A binder for this site on the DUF2188 domain-containing protein from Kaistia faces a mixed chemical problem. Nonpolar side chains from helix and strand lie among polar groups and acidic loops, and covering the former must not leave the latter buried without partners. Every structure here is computed, and every statement about binding comes from prediction rather than measurement.

Target sequence: MFDSAVYYVQPNEDRGYAIVSQSGSQIGAFTSHDVAVSMAKHLGHSAAELGMAARVFERSAENEETLVYERWPIRVADLPWDAVTD

Starting design, a helical minibinder of 88 residues: HKVLRTQRLIKRKAKRKVKRVAKKVSKMSDKNAIVQEVFNLADSIVEEAIRIIRKAGLSAKETYKVIYFVVELLTDVVYFFWKKFINN

The predicted pose of the binder on its target:
């Protein structure tokens, strides 16, 4: 069973929104909220296509988290290791 | 060593794609267009990685390691384009 890929979109000190991985590493920061969210969701979507569950949260300045994207792997049996041969 | 060979192949293919897209976006001024190119690049890397993984004959545990490597590679790609072309 694979761990989930988790990304956070959170306020940046300068203005705008940072994308942070579960480990706390900043992946990027954008002035547009919509761009930051779209980028984080795309990373989550990519992880789900590879076979990981994916979650994206928005985080407030007070560390309140709201789930804004969730994807369960579309087809675990289609992962490259021993999926059906079609 | 299958895992390392697979990871290196995926990274090599991704680096070629990154170079091609970096050249393309270096001529752009519209940051929304650059972001879209990064999305297209991520999709291309995922598709190629899946093809490579399917051919590699990996165990489930080995496949998991390669999948994690690809997810981290994608975050590195996003960071690269953000730093060089979006937040410059």
């Amino acid at each position: 069973m694979f761990d989930s890929a988790v990304y956070y979109v959170q306020p940046n000190e300068d203005r705008g929104y940072a994308i942070v991985s579960q480990s706390g590493s900043q992946i990027g920061a954008f002035t547009s909220h919509d761009v930051a969210v779209s980028m984080a969701k795309h990373l989550g979507h990519s992880a789900a296509e590879l076979g990981m569950a994916a979650r994206v949260f928005e985080r407030s300045a007070e560390n309140e988290e709201t789930l804004v994207y969730e994807r369960w792997p579309i087809r675990v049996a289609d992962l490259p290791w021993d999926a059906v041969t079609d | 060593h299958k895992v390392l060979r697979t990871q290196r192949l995926i990274k090599r293919k991704a680096k070629r794609k990154v170079k091609r897209v970096a050249k393309k976006v270096s001529k752009m001024s519209d940051k929304n267009a650059i972001v879209q190119e990064v999305f297209n690049l991520a999709d291309s890397i995922v598709e190629e990685a899946i093809r490579i993984i399917r051919k590699a004959g990996l165990s489930a545990k080995e496949t998991y390691k390669v999948i994690y490597f690809v997810v981290e590679l994608l975050t590195d790609v996003v960071y690269f384009f953000w730093k060089k072309f979006i937040n410059n």

Each mutant is made from the running best, initially the starting design, and ranked against it.

## Positions 46 and 50

With V to L at position 46 and I to V at position 50, both in binder helix 2, the mutant ranks far worse. The original valine rests against target S46 and L50, while the isoleucine grazes E49 and L50. The mutant cannot be placed reliably on the target, and neither mutation can be blamed alone.

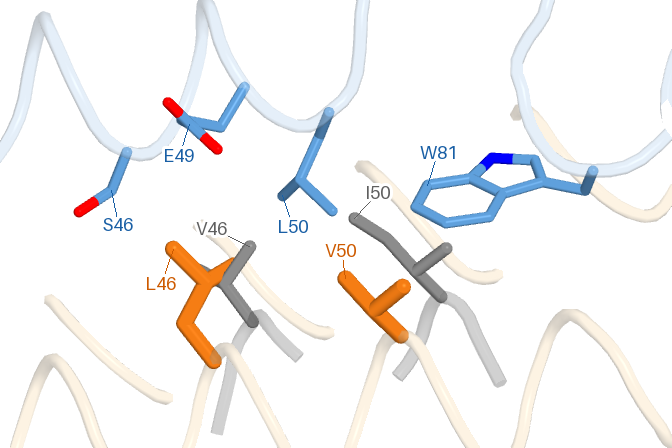
V to L at position 46 and I to V at position 50 near target S46, E49 and L50, with old side chains gray, new ones orange and target residues blue. The close-ups each come from a single predicted structure, whose polar contacts are dashed; only those that persist from model to model count as bonds in the text.

## Position 68

Y to L at position 68, in helix 3, lowers predicted affinity. The tyrosine has no persistent target contact, whereas leucine reaches target M52, so the contacts do not explain the loss.

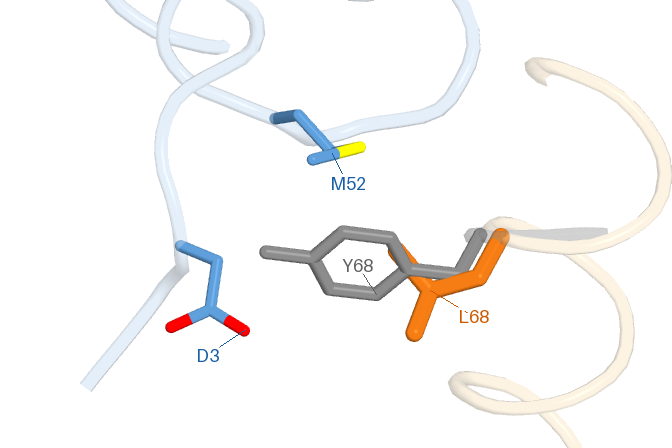
Y to L at position 68, with target D3 and M52.

## Positions 59 and 71

Combining S to L at loop position 59 with V to Y at position 71 in helix 3 gives a mutant that ranks lower. Neither residue at 59 engages the target steadily. Position 71 exchanges target A47 for A5, Y7 and M52, and binder V46 loses target S46, suggesting that the larger ring shifts the fit.

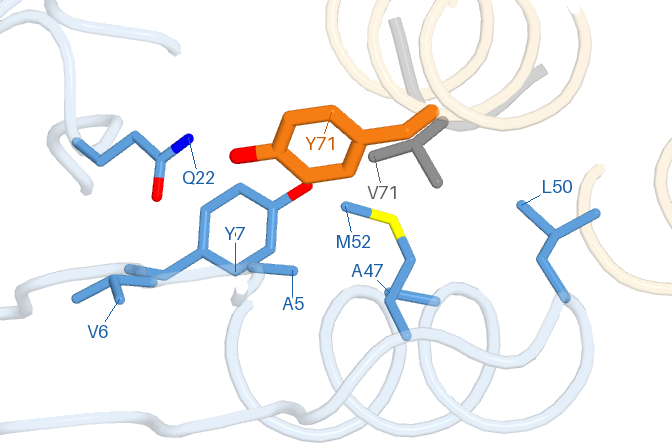
V to Y at position 71, with target A5, Y7, A47 and M52.

## Positions 32 and 46

Helix 2 takes N to L at position 32 and V to F at position 46, and predicted affinity is far lower. The asparagine only brushes target V35, while the valine lies against S46 and L50. No dependable binding mode emerges for the mutant. Crowding at 46 would fit both leucine and phenylalanine, although neither is tested alone.

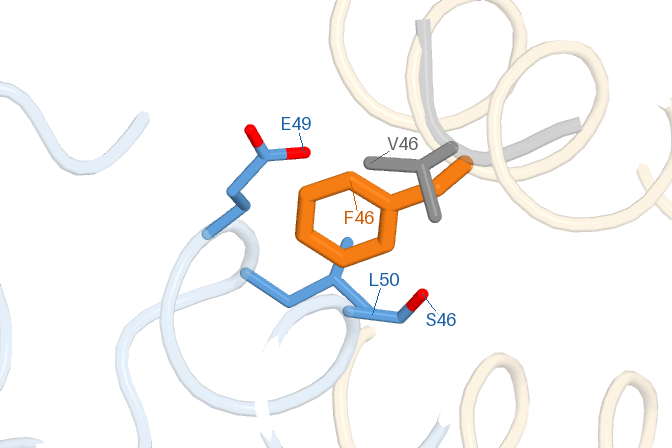
V to F at position 46, overlaid on the earlier design's pose, with target S46, E49 and L50.

## Position 74

L to V at position 74, in helix 3, ranks far lower. The leucine makes only light contact with target L43, S46 and L50, yet with valine the binder's placement becomes uncertain. A shorter, β-branched residue may fill this space poorly or weaken the helix.

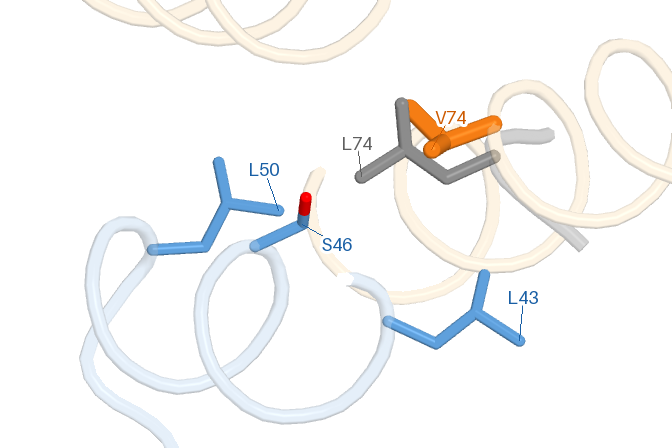
L to V at position 74, with target L43, S46 and L50.

## Position 67

After I to M at position 67, also in helix 3, predicted affinity is far lower. Isoleucine spans target F2, L50 and M52, of which methionine keeps only L50. Binder T75 gains a hydrogen bond to target Y7, but binder Y64 loses its own to target D3, and binder V78 leaves target I27. The compact, branched side chain probably suits this nonpolar patch better.

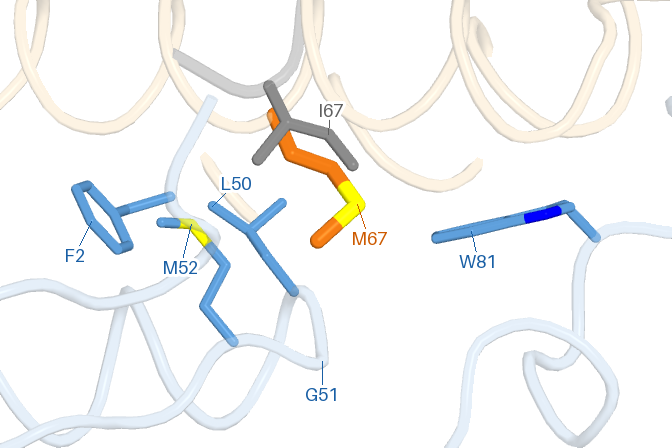
I to M at position 67, with target F2, L50 and M52.

## Position 42

A to N at position 42, in helix 2, ranks far better and becomes the running best. Local contacts hardly explain this: alanine skims target H42 and S46, and asparagine skims H42 and L43. Farther along, binder I50, I53 and R54 all gain contact with target W81, while binder F39 loses a backbone hydrogen bond to target H42 and binder V46 loses target S46. The benefit may come from this wider resettling.

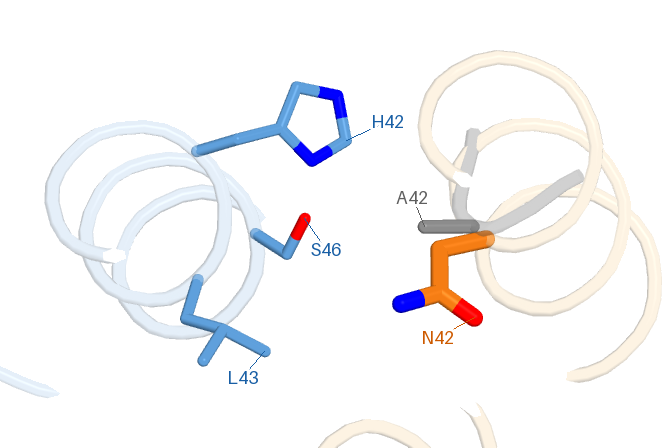
A to N at position 42, with target H42, L43 and S46.

## Positions 50 and 74

The mutant carrying I to L at position 50 and L to Y at position 74 ranks far worse. Tyrosine presses against target L43, S46 and L50 and hydrogen-bonds to the backbone of L43 and A47. However, position 50 moves from target P80 and W81 to target L50, binder I53 and R54 release W81, and binder V35 loses target M39. These losses plausibly outweigh the new bonds.

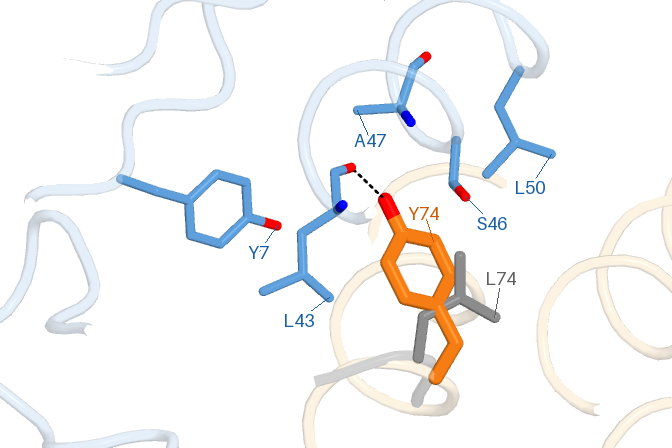
L to Y at position 74, with target L43, S46, A47 and L50.

## Positions 32 and 60

N to V at position 32, together with A to F at position 60 in helix 3, leaves predicted affinity far lower. Both original residues are peripheral, the asparagine brushing target V35 and the alanine A83 and T85. Without a trustworthy model of the mutant complex, the cause remains open.

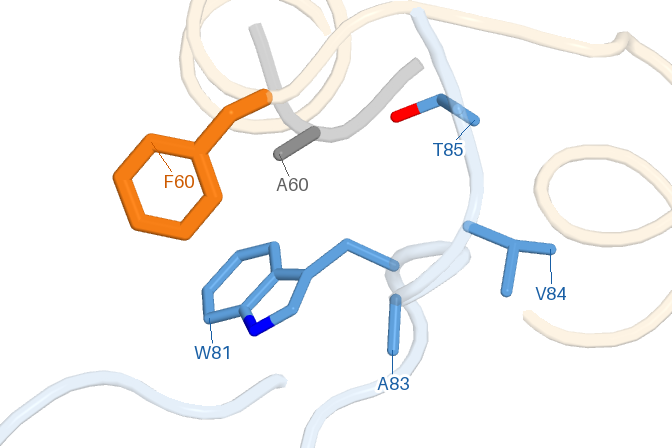
A to F at position 60, with target W81, A83 and T85.

## Positions 64 and 75

With Y to R at position 64 and T to H at position 75, both in helix 3, predicted affinity is higher, and this mutant becomes the running best. The tyrosine has by now no stable target partner, whereas arginine forms a salt bridge with target D3 and lies against W81. Histidine keeps threonine's contacts with target Y7 and I27, gives up L43 and hydrogen-bonds to Y7. Binder I50, I53 and R54 leave target W81, while binder I53, R54 and T63 meet target L79, D78 and P80, respectively. Either new polar pairing could contribute to the gain.

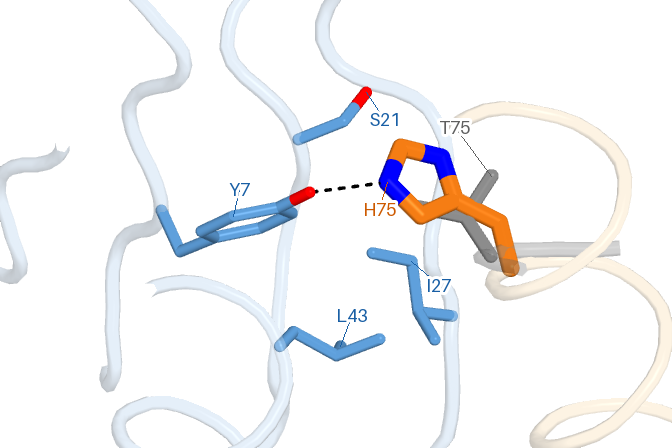
T to H at position 75, with target Y7, I27 and L43.

## Positions 60 and 79

A to K at position 60 and Y to F at position 79 leave the ranking essentially unchanged and are not kept. Position 60 trades target W81 for A83. Both rings at 79, in helix 3, cover target I27, so the hydroxyl appears dispensable.

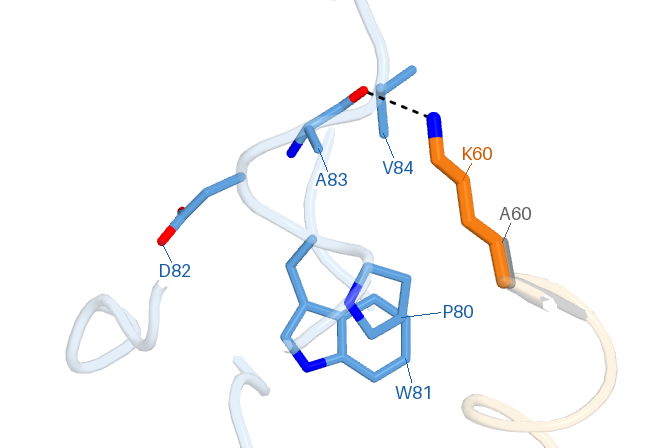
A to K at position 60, with target W81 and A83.

## Positions 46 and 78

Pairing V to I at position 46 with V to F at position 78, in helix 3, lowers predicted affinity. Isoleucine adds target S46 to L50, and phenylalanine keeps target I27 and M39 while exchanging L43 for F30. Binder V35, F39 and I53 lose target V35, S38 and L79, respectively, so extra bulk at either site may displace helix 2.

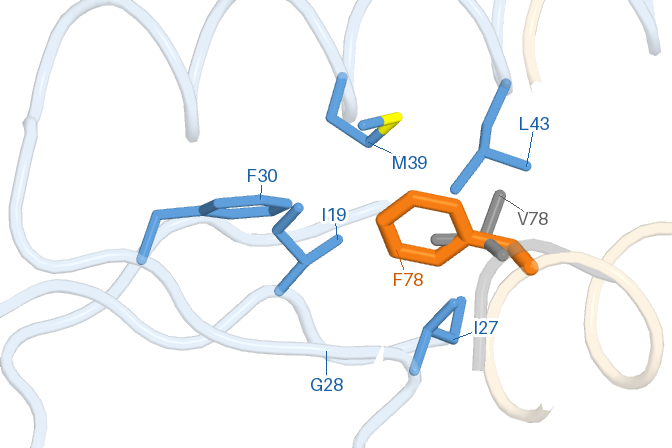
V to F at position 78, with target I27, F30, M39 and L43.

## Positions 39 and 42

A mutant with F to M at position 39 and N to L at position 42 ranks about level with the running best, which stands. Methionine preserves the contacts with target S38, M39 and H42 and adds a backbone hydrogen bond to H42. Leucine sits more firmly against target H42 and L43. The earlier gain at 42 may therefore owe more to size than to the amide.

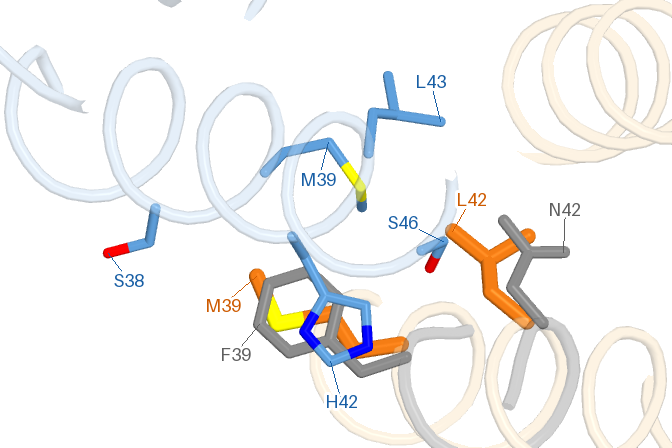
F to M at position 39 and N to L at position 42, with target S38, M39, H42 and L43.

## Positions 39 and 75

After F to W at position 39 and H to E at position 75, predicted affinity is about the same, and neither mutation is retained. Tryptophan covers the same target S38, M39 and H42. Glutamate, like histidine, meets target I27 and hydrogen-bonds to Y7, which suggests that this bond matters more than charge.

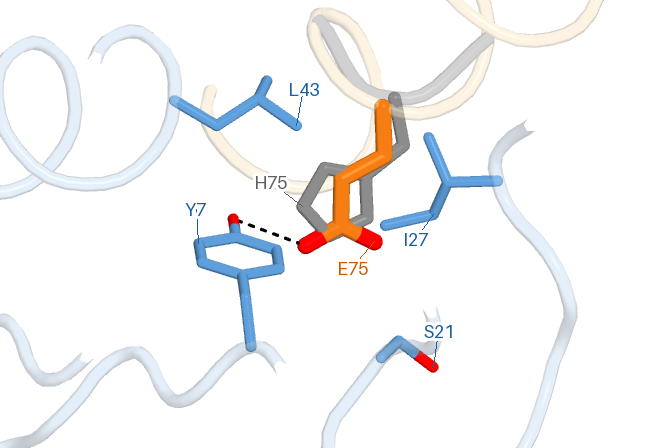
H to E at position 75, with target Y7 and I27.

## Position 60

On its own, A to K at position 60 ranks about the same and is not carried forward. Alanine rests against target W81, whereas lysine only skims W81 and V84. Its flexible chain can probably turn toward solvent.

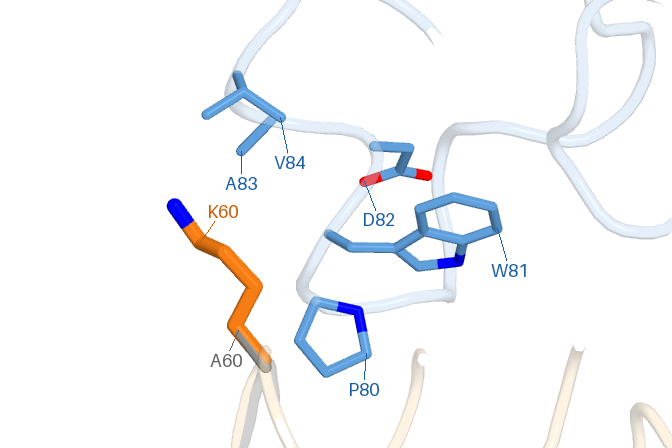
A to K at position 60, with target W81 and V84.

## Position 59

S to V at position 59 makes no appreciable difference to predicted affinity, so serine stays. Both residues merely graze target P80, consistent with a loop position at the rim of the interface.

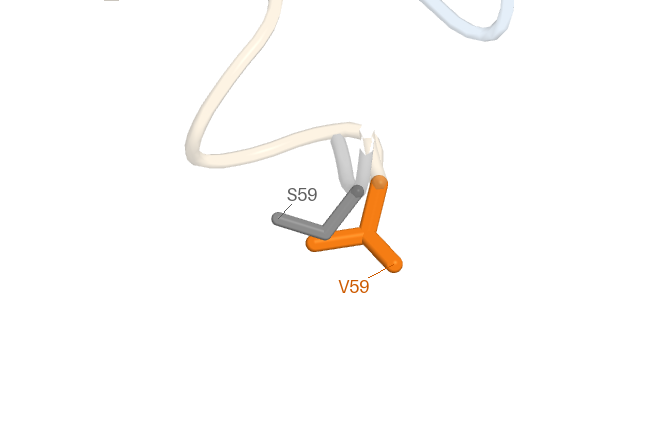
S to V at position 59, with no target residue near enough to be drawn.

## Positions 43 and 86

With D to N at position 43 in helix 2 and I to M at position 86 in helix 3, the mutant ranks alongside the running best without replacing it. Asparagine loses aspartate's hydrogen bond to target H42 but removes a negative charge near target E49, effects that may cancel. Methionine, like isoleucine, contacts target F30.

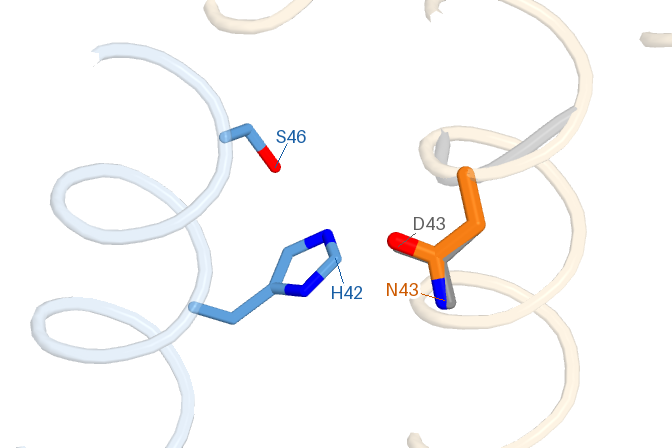
D to N at position 43, with target H42 and S46.

## What the predictions favor

The overall best carries A to N at position 42, Y to R at position 64 and T to H at position 75. It ranks far higher than the start, and its interface is confidently predicted.

Final sequence: HKVLRTQRLIKRKAKRKVKRVAKKVSKMSDKNAIVQEVFNLNDSIVEEAIRIIRKAGLSAKETRKVIYFVVELLHDVVYFFWKKFINN

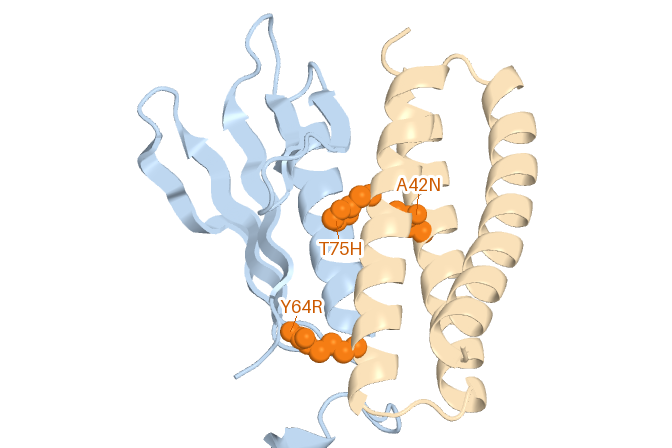
The final complex, with the target pale blue, the binder pale orange and side chains that differ from the start as orange spheres.

The predictions favor a closely fitted nonpolar face on helices 2 and 3. Binder V46, I67 and V70 gather around target L50, and binder V78 meets target I27, M39 and L43. Binder W82 and I86 cover target F30, with W82 hydrogen-bonding to the backbone of target A29. Position 39 accepts F, M or W against the target helix, position 79 accepts Y or F, and position 42 appears to prefer something larger than alanine.

Around this face, the favored design supplies complementary polar groups: binder R54 and R64 form salt bridges with target D78 and D3, and position 75 offers target Y7 a hydrogen-bond partner. Binder positions 60, 63, 64 and 67 also engage target W81.

The predictions disfavor methionine at 67, leucine at 68 and valine at 74. Added bulk at 46, 71, 74 or 78 also accompanies lower predicted affinity, although always alongside a second mutation, so the safer choice is valine at 46, 71 and 78 and leucine at 74.